A surface that mixes hydrophobic side chains with acidic residues, serines and exposed backbone poses a double problem: a binder has to cover the nonpolar parts while finding partners for the polar groups it shields from water. Here that surface belongs to the head-closure protein of an unclassified tailed phage (Caudoviricetes), and the binder is a nanobody.

Target sequence: MAKTLPDIYISSEDGWVDLSSASSIPEGTRFDIQVKTSVWVLLHESNTKPSDTETSGRLLSNFPQPTSKATIPTGSLKIWAKARPAGAYTTAVLSLQEV

Starting nanobody: QVQLVESGGGLVQAGDSLRLSCAASGRTFRYAVIGWFRQALGKEREFVAVINLLDGTTYYTDSVKGRFTISRDNAKNTVYLQMNSLKPEDTAVYYCARRPLVFTNDYDEERKYNYWGQGTQVTVSS

Every structure and every effect on binding here comes from computational prediction, and none is measured. Residues are numbered sequentially along each chain, not by an antibody scheme. Each mutant is made from, and compared with, the best design so far, called the parent sequence. The first parent, the starting nanobody, has no reliably predicted position on the target.

## Mutant 1: the ends of CDR3

Arg98Phe, Asn114Asp and Tyr115Asp are together predicted to be detrimental to binding, so the parent sequence stays. They remove a positive charge and add negative ones at the base of the loop. Neither design is placed with confidence, so contacts cannot explain the difference.

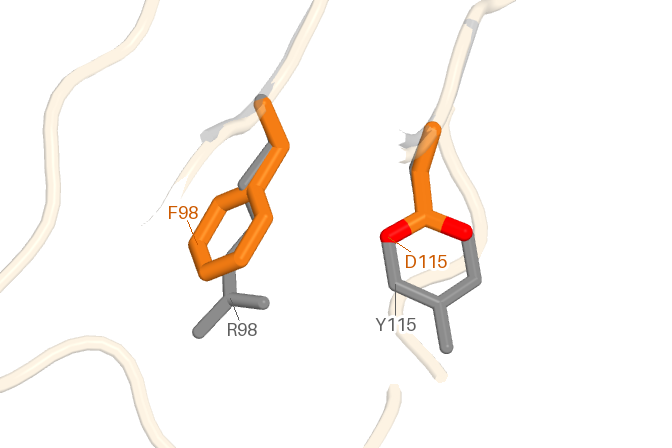
Tyr115Asp and Arg98Phe, with the old binder laid onto the new pose, old side chains in gray, new ones in orange and no target residues (otherwise blue) drawn. In every panel, a dashed line is a polar contact in that particular model; a bond that most other predictions lack is treated as absent in the text.

## Mutant 2: late CDR3

With Lys112His and Asn114Gln, predicted binding moves upward, and this mutant becomes the parent sequence. A defined pose appears. Binder His112 hydrogen bonds to the backbone of target Ser21 and Ser23 and rests against the latter, while binder Gln114 bonds to the backbone of target Asp14. Both side chains seem suited to reaching exposed main chain, though their contributions cannot be separated.

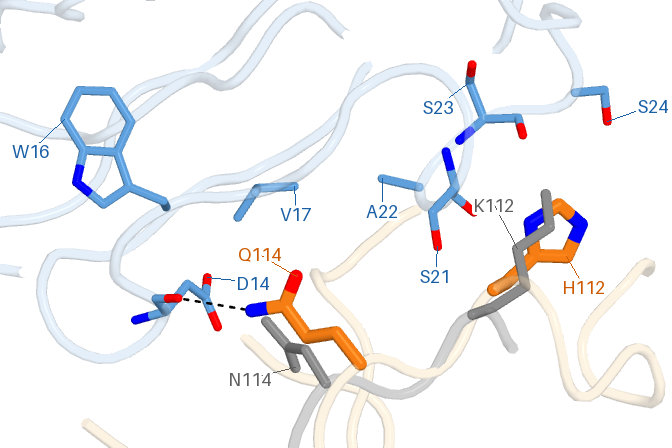
Lys112His and Asn114Gln, with target Asp14, Val17 and Ser21 through Ser24.

## Mutant 3: central CDR3

By the model's reckoning, the Leu101Ile and Phe103Val mutant is a much weaker binder than the parent sequence, which is kept. In the parent, both residues lie against target Tyr9, and binder Leu101 also pairs its backbone with that tyrosine's. The mutant has no dependable pose. Branching next to the backbone may disturb that pairing, and valine offers less surface than an aromatic ring.

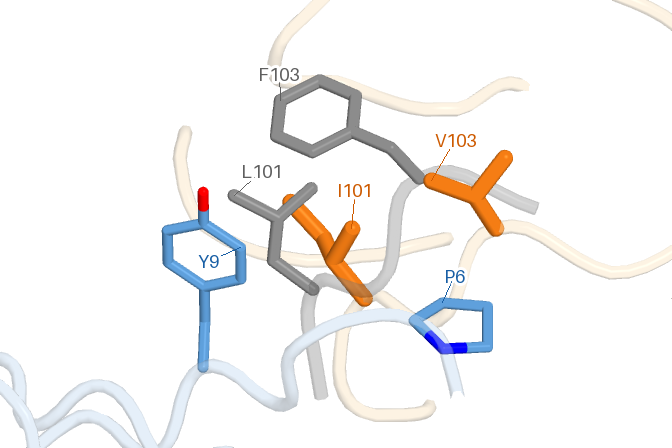
Leu101Ile and Phe103Val, with target Pro6 and Tyr9.

## Mutant 4: positions 31 and 112

Tyr31Gln with His112Leu is expected to be strongly detrimental to binding and is set aside. Binder Tyr31 covers target Tyr9 and Thr91 in the parent, whereas the mutant cannot be placed reliably. Leucine's side chain cannot make the hydrogen bonds that binder His112 forms with the target backbone, a plausible cost, although the glutamine may also contribute.

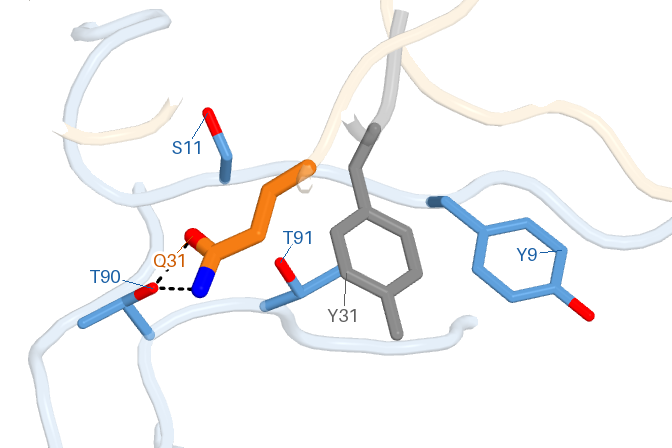
Tyr31Gln, with target Tyr9, Ser11, Thr90 and Thr91.

## Mutant 5: polar groups in two loops

For Arg30Asp, Tyr31Thr, Phe103Tyr and Thr104Asp, the direction of predicted binding is upward, and all four enter the parent sequence. Binder Asp30 hydrogen bonds to target Ser11, where arginine had no steady partner. Binder Thr31 keeps the packing against target Tyr9 and Thr91, binder Tyr103 stays on that same tyrosine, and binder Asp104 only grazes target Pro6, as threonine did. Binder Arg111 loses a backbone hydrogen bond to target Ser21. The new serine bond may explain the gain, but no replacement is isolated.

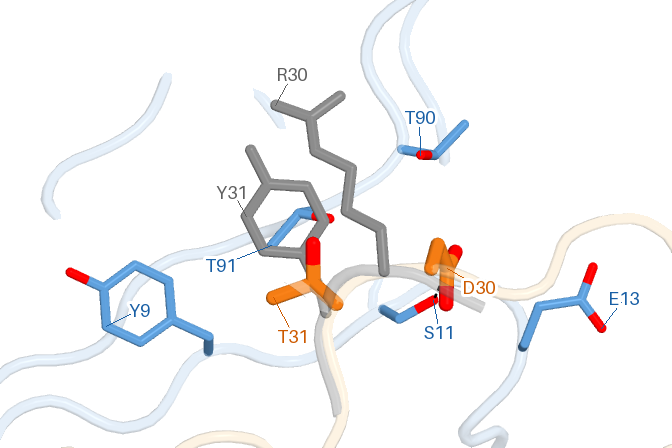
Tyr31Thr and Arg30Asp, with target Tyr9, Ser11, Glu13 and Thr91.

## Mutant 6: rings in CDR3

The mutant carrying Pro100Phe, Val102His and Asp106Tyr is modelled as a far weaker binder and is dropped. In the parent, binder Pro100 sits on target Val17, binder Val102 meets target Pro6 and Ile8, and binder Asp106 has no lasting contact. The pose now becomes uncertain, perhaps because rigid aromatic rings fit this patch poorly or the loop needs proline's constraint.

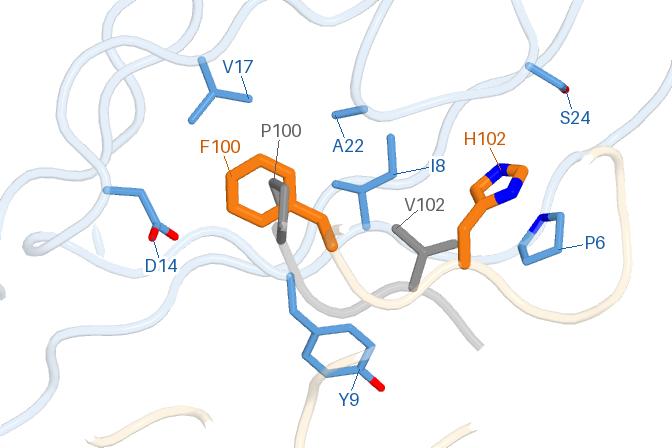
Pro100Phe and Val102His, with target Pro6, Ile8, Val17 and Ala22.

## Mutant 7: positions 102 and 114

Relative to the parent sequence, Val102Met with Gln114His is predicted to be highly detrimental to binding, and the parent stands. Without a trustworthy pose, nothing can be seen to replace the valine's packing on target Pro6 and Ile8 or the glutamine's bond to target Asp14. The contacts do not explain so large a loss, since the replacements keep hydrophobic and hydrogen-bonding character respectively.

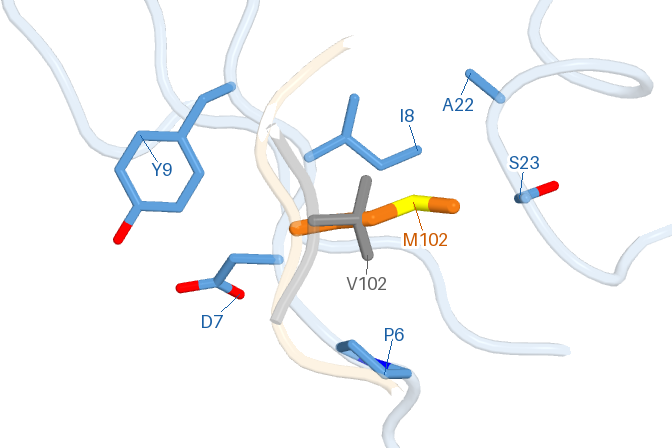
Val102Met, with target Pro6, Ile8, Ala22 and Ser23.

## Mutant 8: rearranged charges

Asp30Arg, Ile34Met, Arg111Glu and His112Lys send predicted binding sharply downward and are not kept. The mutant has no settled pose. It replaces the residues that hydrogen bond to target Ser11 and Ser21, binder Asp30 and His112, whereas binder Ile34 and Arg111 have little or no contact to lose. Arginine at 30 allows a defined pose in mutant 2, so suspicion falls more on the lysine, without proof.

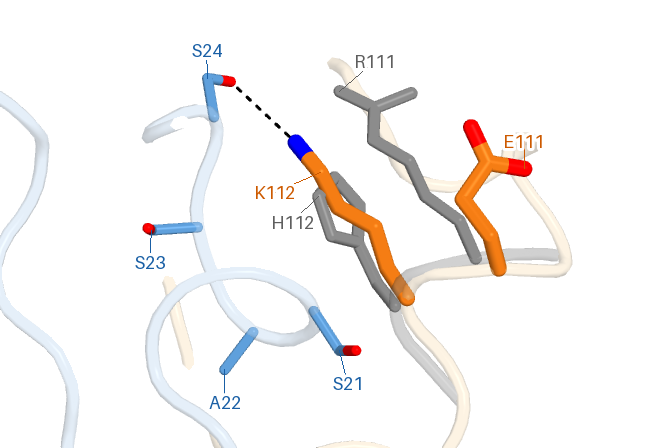
His112Lys and Arg111Glu, with target Ser21 through Ser24.

## Mutant 9: positions 102, 114 and 115

By the model's reckoning, Val102Met, Gln114His and Tyr115Val make a stronger binder, which becomes the parent sequence. Binder Met102 retains target Pro6 and Ile8 and extends to Leu5 and Ser23. Binder His114 keeps the bond to the backbone of target Asp14 and adds packing on Asp14 and Val17. Binder Val115 gives up tyrosine's hydrogen bond and packing with target Asp14. Elsewhere, binder Gln1 and Pro100 gain contact with target Asp14 and Ile8 respectively, and binder Val2 pairs backbones with target Glu13.

Only Tyr115Val separates this design from mutant 7, so it makes the difference in this background despite having no steady target contact. Removing the bulky ring may let the neighboring histidine and the binder's N-terminus settle against the target.

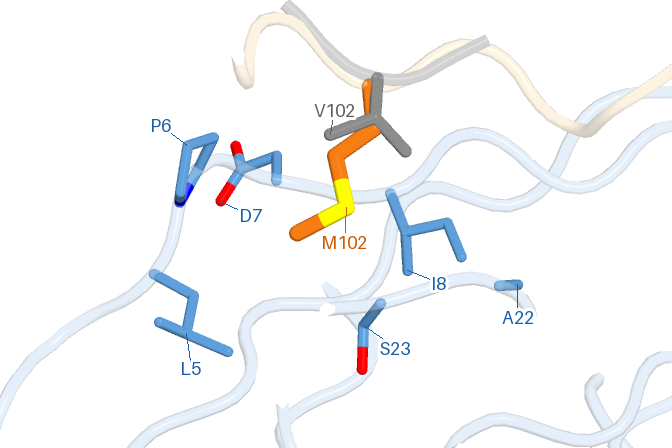
Val102Met, with target Leu5, Pro6, Ile8 and Ser23.

## Mutant 10: positions 103 and 111

Tyr103Asn with Arg111Thr is expected to harm binding greatly, leaving the parent sequence unchanged. In the parent, binder Tyr103 leans on target Tyr9, while binder Arg111 merely brushes target Ser21. The mutant has no clear placement, and loss of the aromatic contact seems the likelier cause.

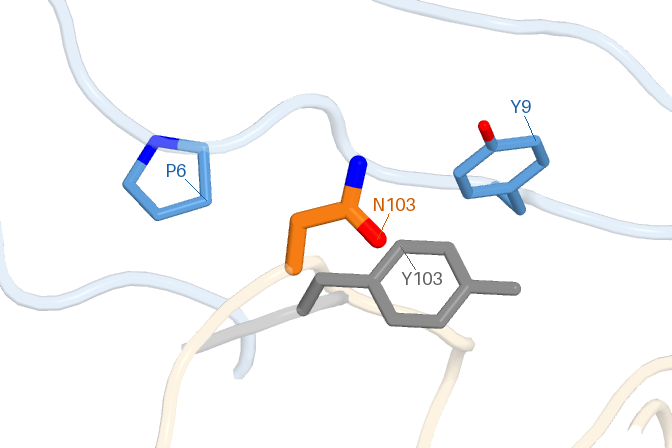
Tyr103Asn, with target Pro6 and Tyr9.

## Mutant 11: positions 31, 100 and 103

For Thr31Gly, Pro100Val and Tyr103Phe, predicted binding points steeply downward, and the parent is retained. Binder Thr31 packs against target Tyr9 and Thr91 and by now also hydrogen bonds to Thr91, whereas glycine scarcely reaches Tyr9. Binder Val100 keeps target Ile8 and Val17 but trades Ala22 for Ile10 and Asp14, and binder Phe103 stays on target Tyr9. Target Glu13 loses its packing with binder Val2 and its salt bridge with binder Arg27. The emptied CDR1 position and a shifted CDR3 could both be responsible.

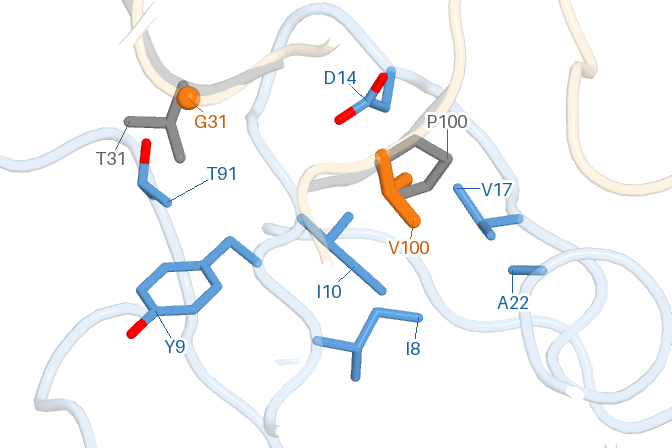
Pro100Val and Thr31Gly, with target Ile8, Tyr9, Val17 and Thr91.

## Mutant 12: positions 31 and 114

The Thr31Trp and His114Val mutant is computed to bind far more weakly than the parent sequence and is discarded. No convincing pose remains. Valine cannot reproduce the histidine's side-chain bond to target Asp14, and tryptophan may fit awkwardly by target Tyr9 and Thr91, although tyrosine is accommodated there in an earlier parent.

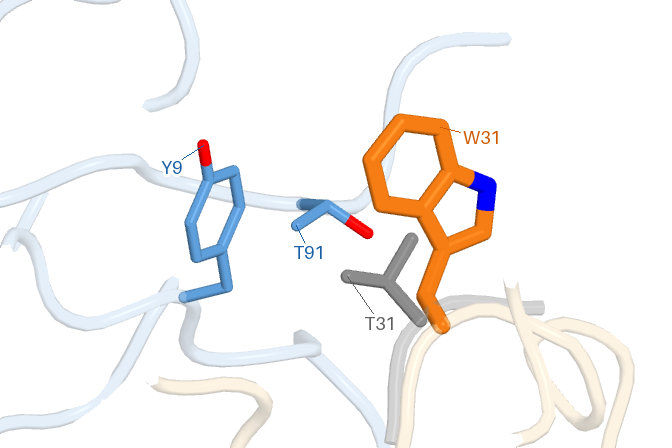
Thr31Trp, with target Tyr9 and Thr91.

## Mutant 13: positions 30, 31 and 103

Asp30Tyr, Thr31Ile and Tyr103Asn are predicted to be very detrimental to binding and are not adopted. The mutant's placement is unresolved. Binder Asp30 only skims target Ser11 in this parent, so the more evident losses are the threonine hydroxyl beside target Thr91 and the ring on target Tyr9. Asparagine at 103 again accompanies a large drop, again alongside other replacements.

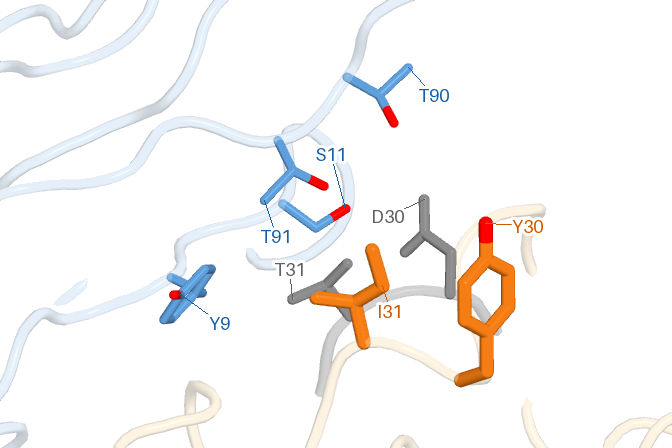
Thr31Ile and Asp30Tyr, with target Tyr9, Ser11, Thr90 and Thr91.

## Mutant 14: basic side chains

With Arg27Lys and Pro100Arg, predicted binding moves far downward, so the parent stays. There, binder Arg27 holds target Glu13 through a salt bridge, packing and a backbone hydrogen bond, and binder Pro100 nestles among target Ile8, Val17 and Ala22. The mutant lacks a credible pose. Since lysine preserves the charge at 27, a long, charged arginine in the nonpolar patch is the more probable problem.

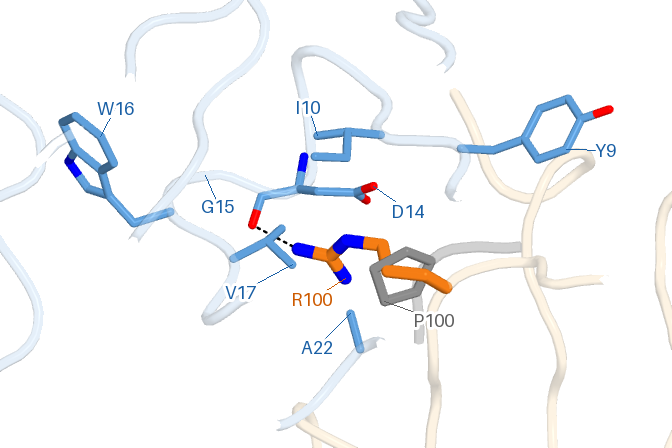
Pro100Arg, with target Tyr9, Asp14, Val17 and Ala22.

## Mutant 15: shorter polar side chains

By the model's reckoning, the Arg27Asn and Met102Ser mutant binds about as well as the parent sequence, which is kept. Binder Asn27 hardly contacts target Glu13, and binder Ser102 exchanges methionine's packing for a hydrogen bond to the backbone of target Asp7. Binder Asp104 gains packing on target Pro6, while binder Pro100 loses target Ile8 and Ala22. Either the new contacts compensate, or the salt bridge and methionine packing matter less than they appear to.

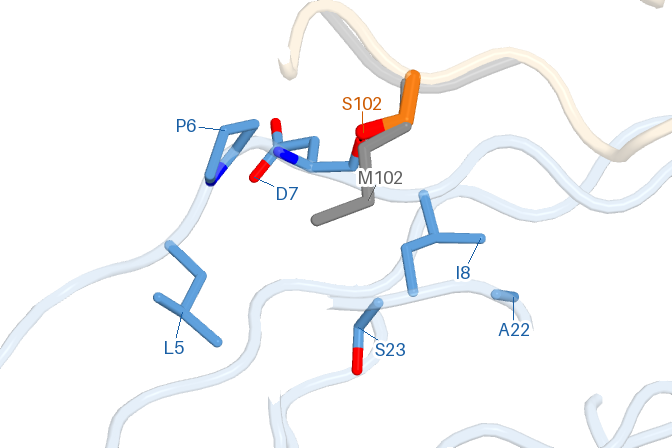
Met102Ser, with target Leu5, Pro6, Asp7 and Ile8.

## Mutant 16: CDR1 and central CDR3

Gly26Tyr, Leu101His, Tyr103Phe and Asp104Leu are expected to be severely detrimental to binding and are left out. The mutant cannot be positioned with confidence. In the parent, binder Gly26 and Asp104 make only glancing contacts, while binder Leu101 and Tyr103 both press on target Tyr9. Phenylalanine at 103 makes that contact in other designs, so the polar histidine is a likelier culprit, though losing glycine's flexibility could also matter.

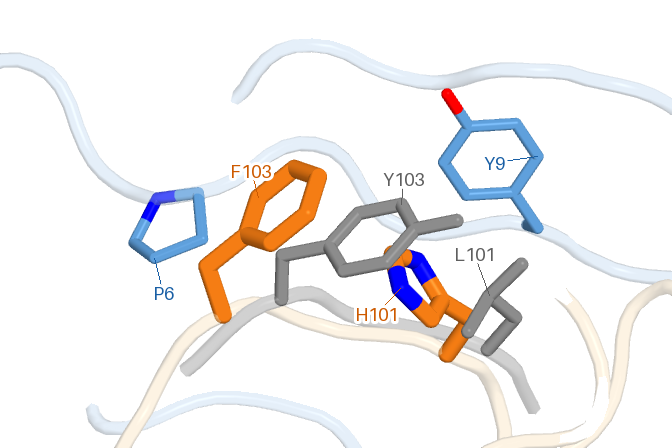
Leu101His and Tyr103Phe, with target Pro6 and Tyr9.

## Mutant 17: a relocated proline

Arg98Pro, Pro100Phe and Tyr103Phe take predicted binding sharply downward, and the parent sequence holds. No reliable pose emerges. Proline at 98 cannot form arginine's salt bridge with target Asp14, and phenylalanine at 100 may crowd target Ile8, Val17 and Ala22. Moving the proline could also reshape the loop.

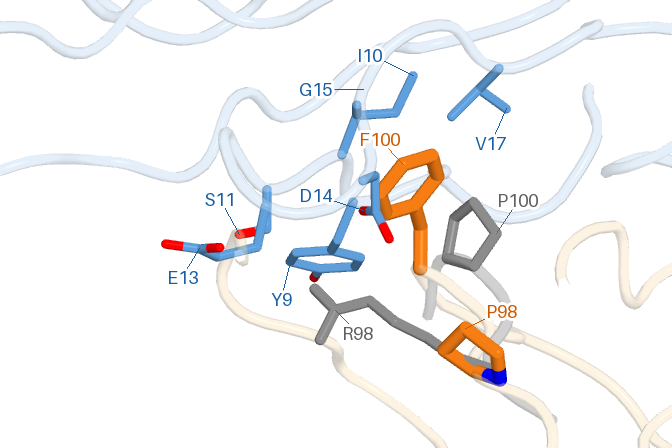
Pro100Phe and Arg98Pro, with the mutant laid onto the parent's pose, beside target Tyr9, Glu13, Asp14 and Val17.

## What the predictions favor

The best design is mutant 9, predicted to bind far better than the starting nanobody, with moderate confidence in its interface. It carries Arg30Asp, Tyr31Thr, Val102Met, Phe103Tyr, Thr104Asp, Lys112His, Asn114His and Tyr115Val.

Final sequence: QVQLVESGGGLVQAGDSLRLSCAASGRTFDTAVIGWFRQALGKEREFVAVINLLDGTTYYTDSVKGRFTISRDNAKNTVYLQMNSLKPEDTAVYYCARRPLMYDNDYDEERHYHVWGQGTQVTVSS

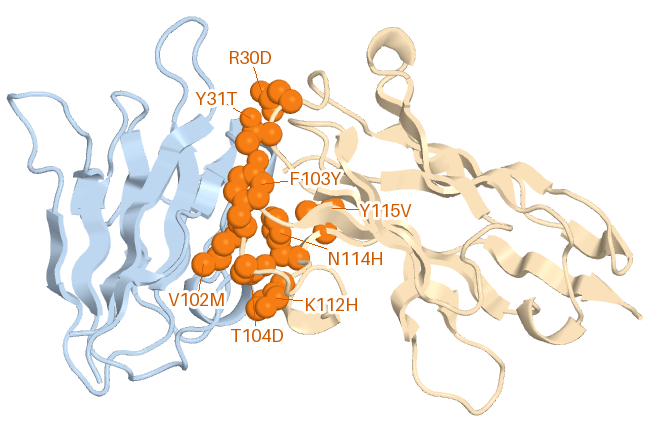
The whole final complex, with the target in pale blue, the binder in pale orange and side chains that differ from the start as orange spheres.

The predictions favor a binder that surrounds target Tyr9, using leucine at 101 for packing and backbone pairing, an aromatic ring at 103, and threonine at 31, which also hydrogen bonds to target Thr91. Compact proline at binder position 100 suits the patch formed by target Ile8, Val17 and Ala22. Every mutant replacing it fares much worse, though each carries other replacements too.

For the target's exposed backbone, they favor hydrogen-bonding side chains: histidine at binder 112 by target Ser21, and histidine at binder 114 by target Asp14, the latter paired with valine rather than tyrosine at 115. Binder Arg99 also bonds to the backbone of target Ala22, and the binder's N-terminus meets target Glu13, Asp14 and Lys49, but neither is varied. Binder Arg98 and Arg27 form salt bridges with target Asp14 and Glu13 respectively. Binder positions 27 and 102 show some latitude, as asparagine and serine together perform about as well as arginine and methionine.

The binder changes to avoid, all inferred from combined replacements, are bulky or charged residues at 100, isoleucine or histidine at 101, loss of the ring at 103, glycine at 31, leucine or lysine at 112, and a side chain at 114 that cannot hydrogen bond.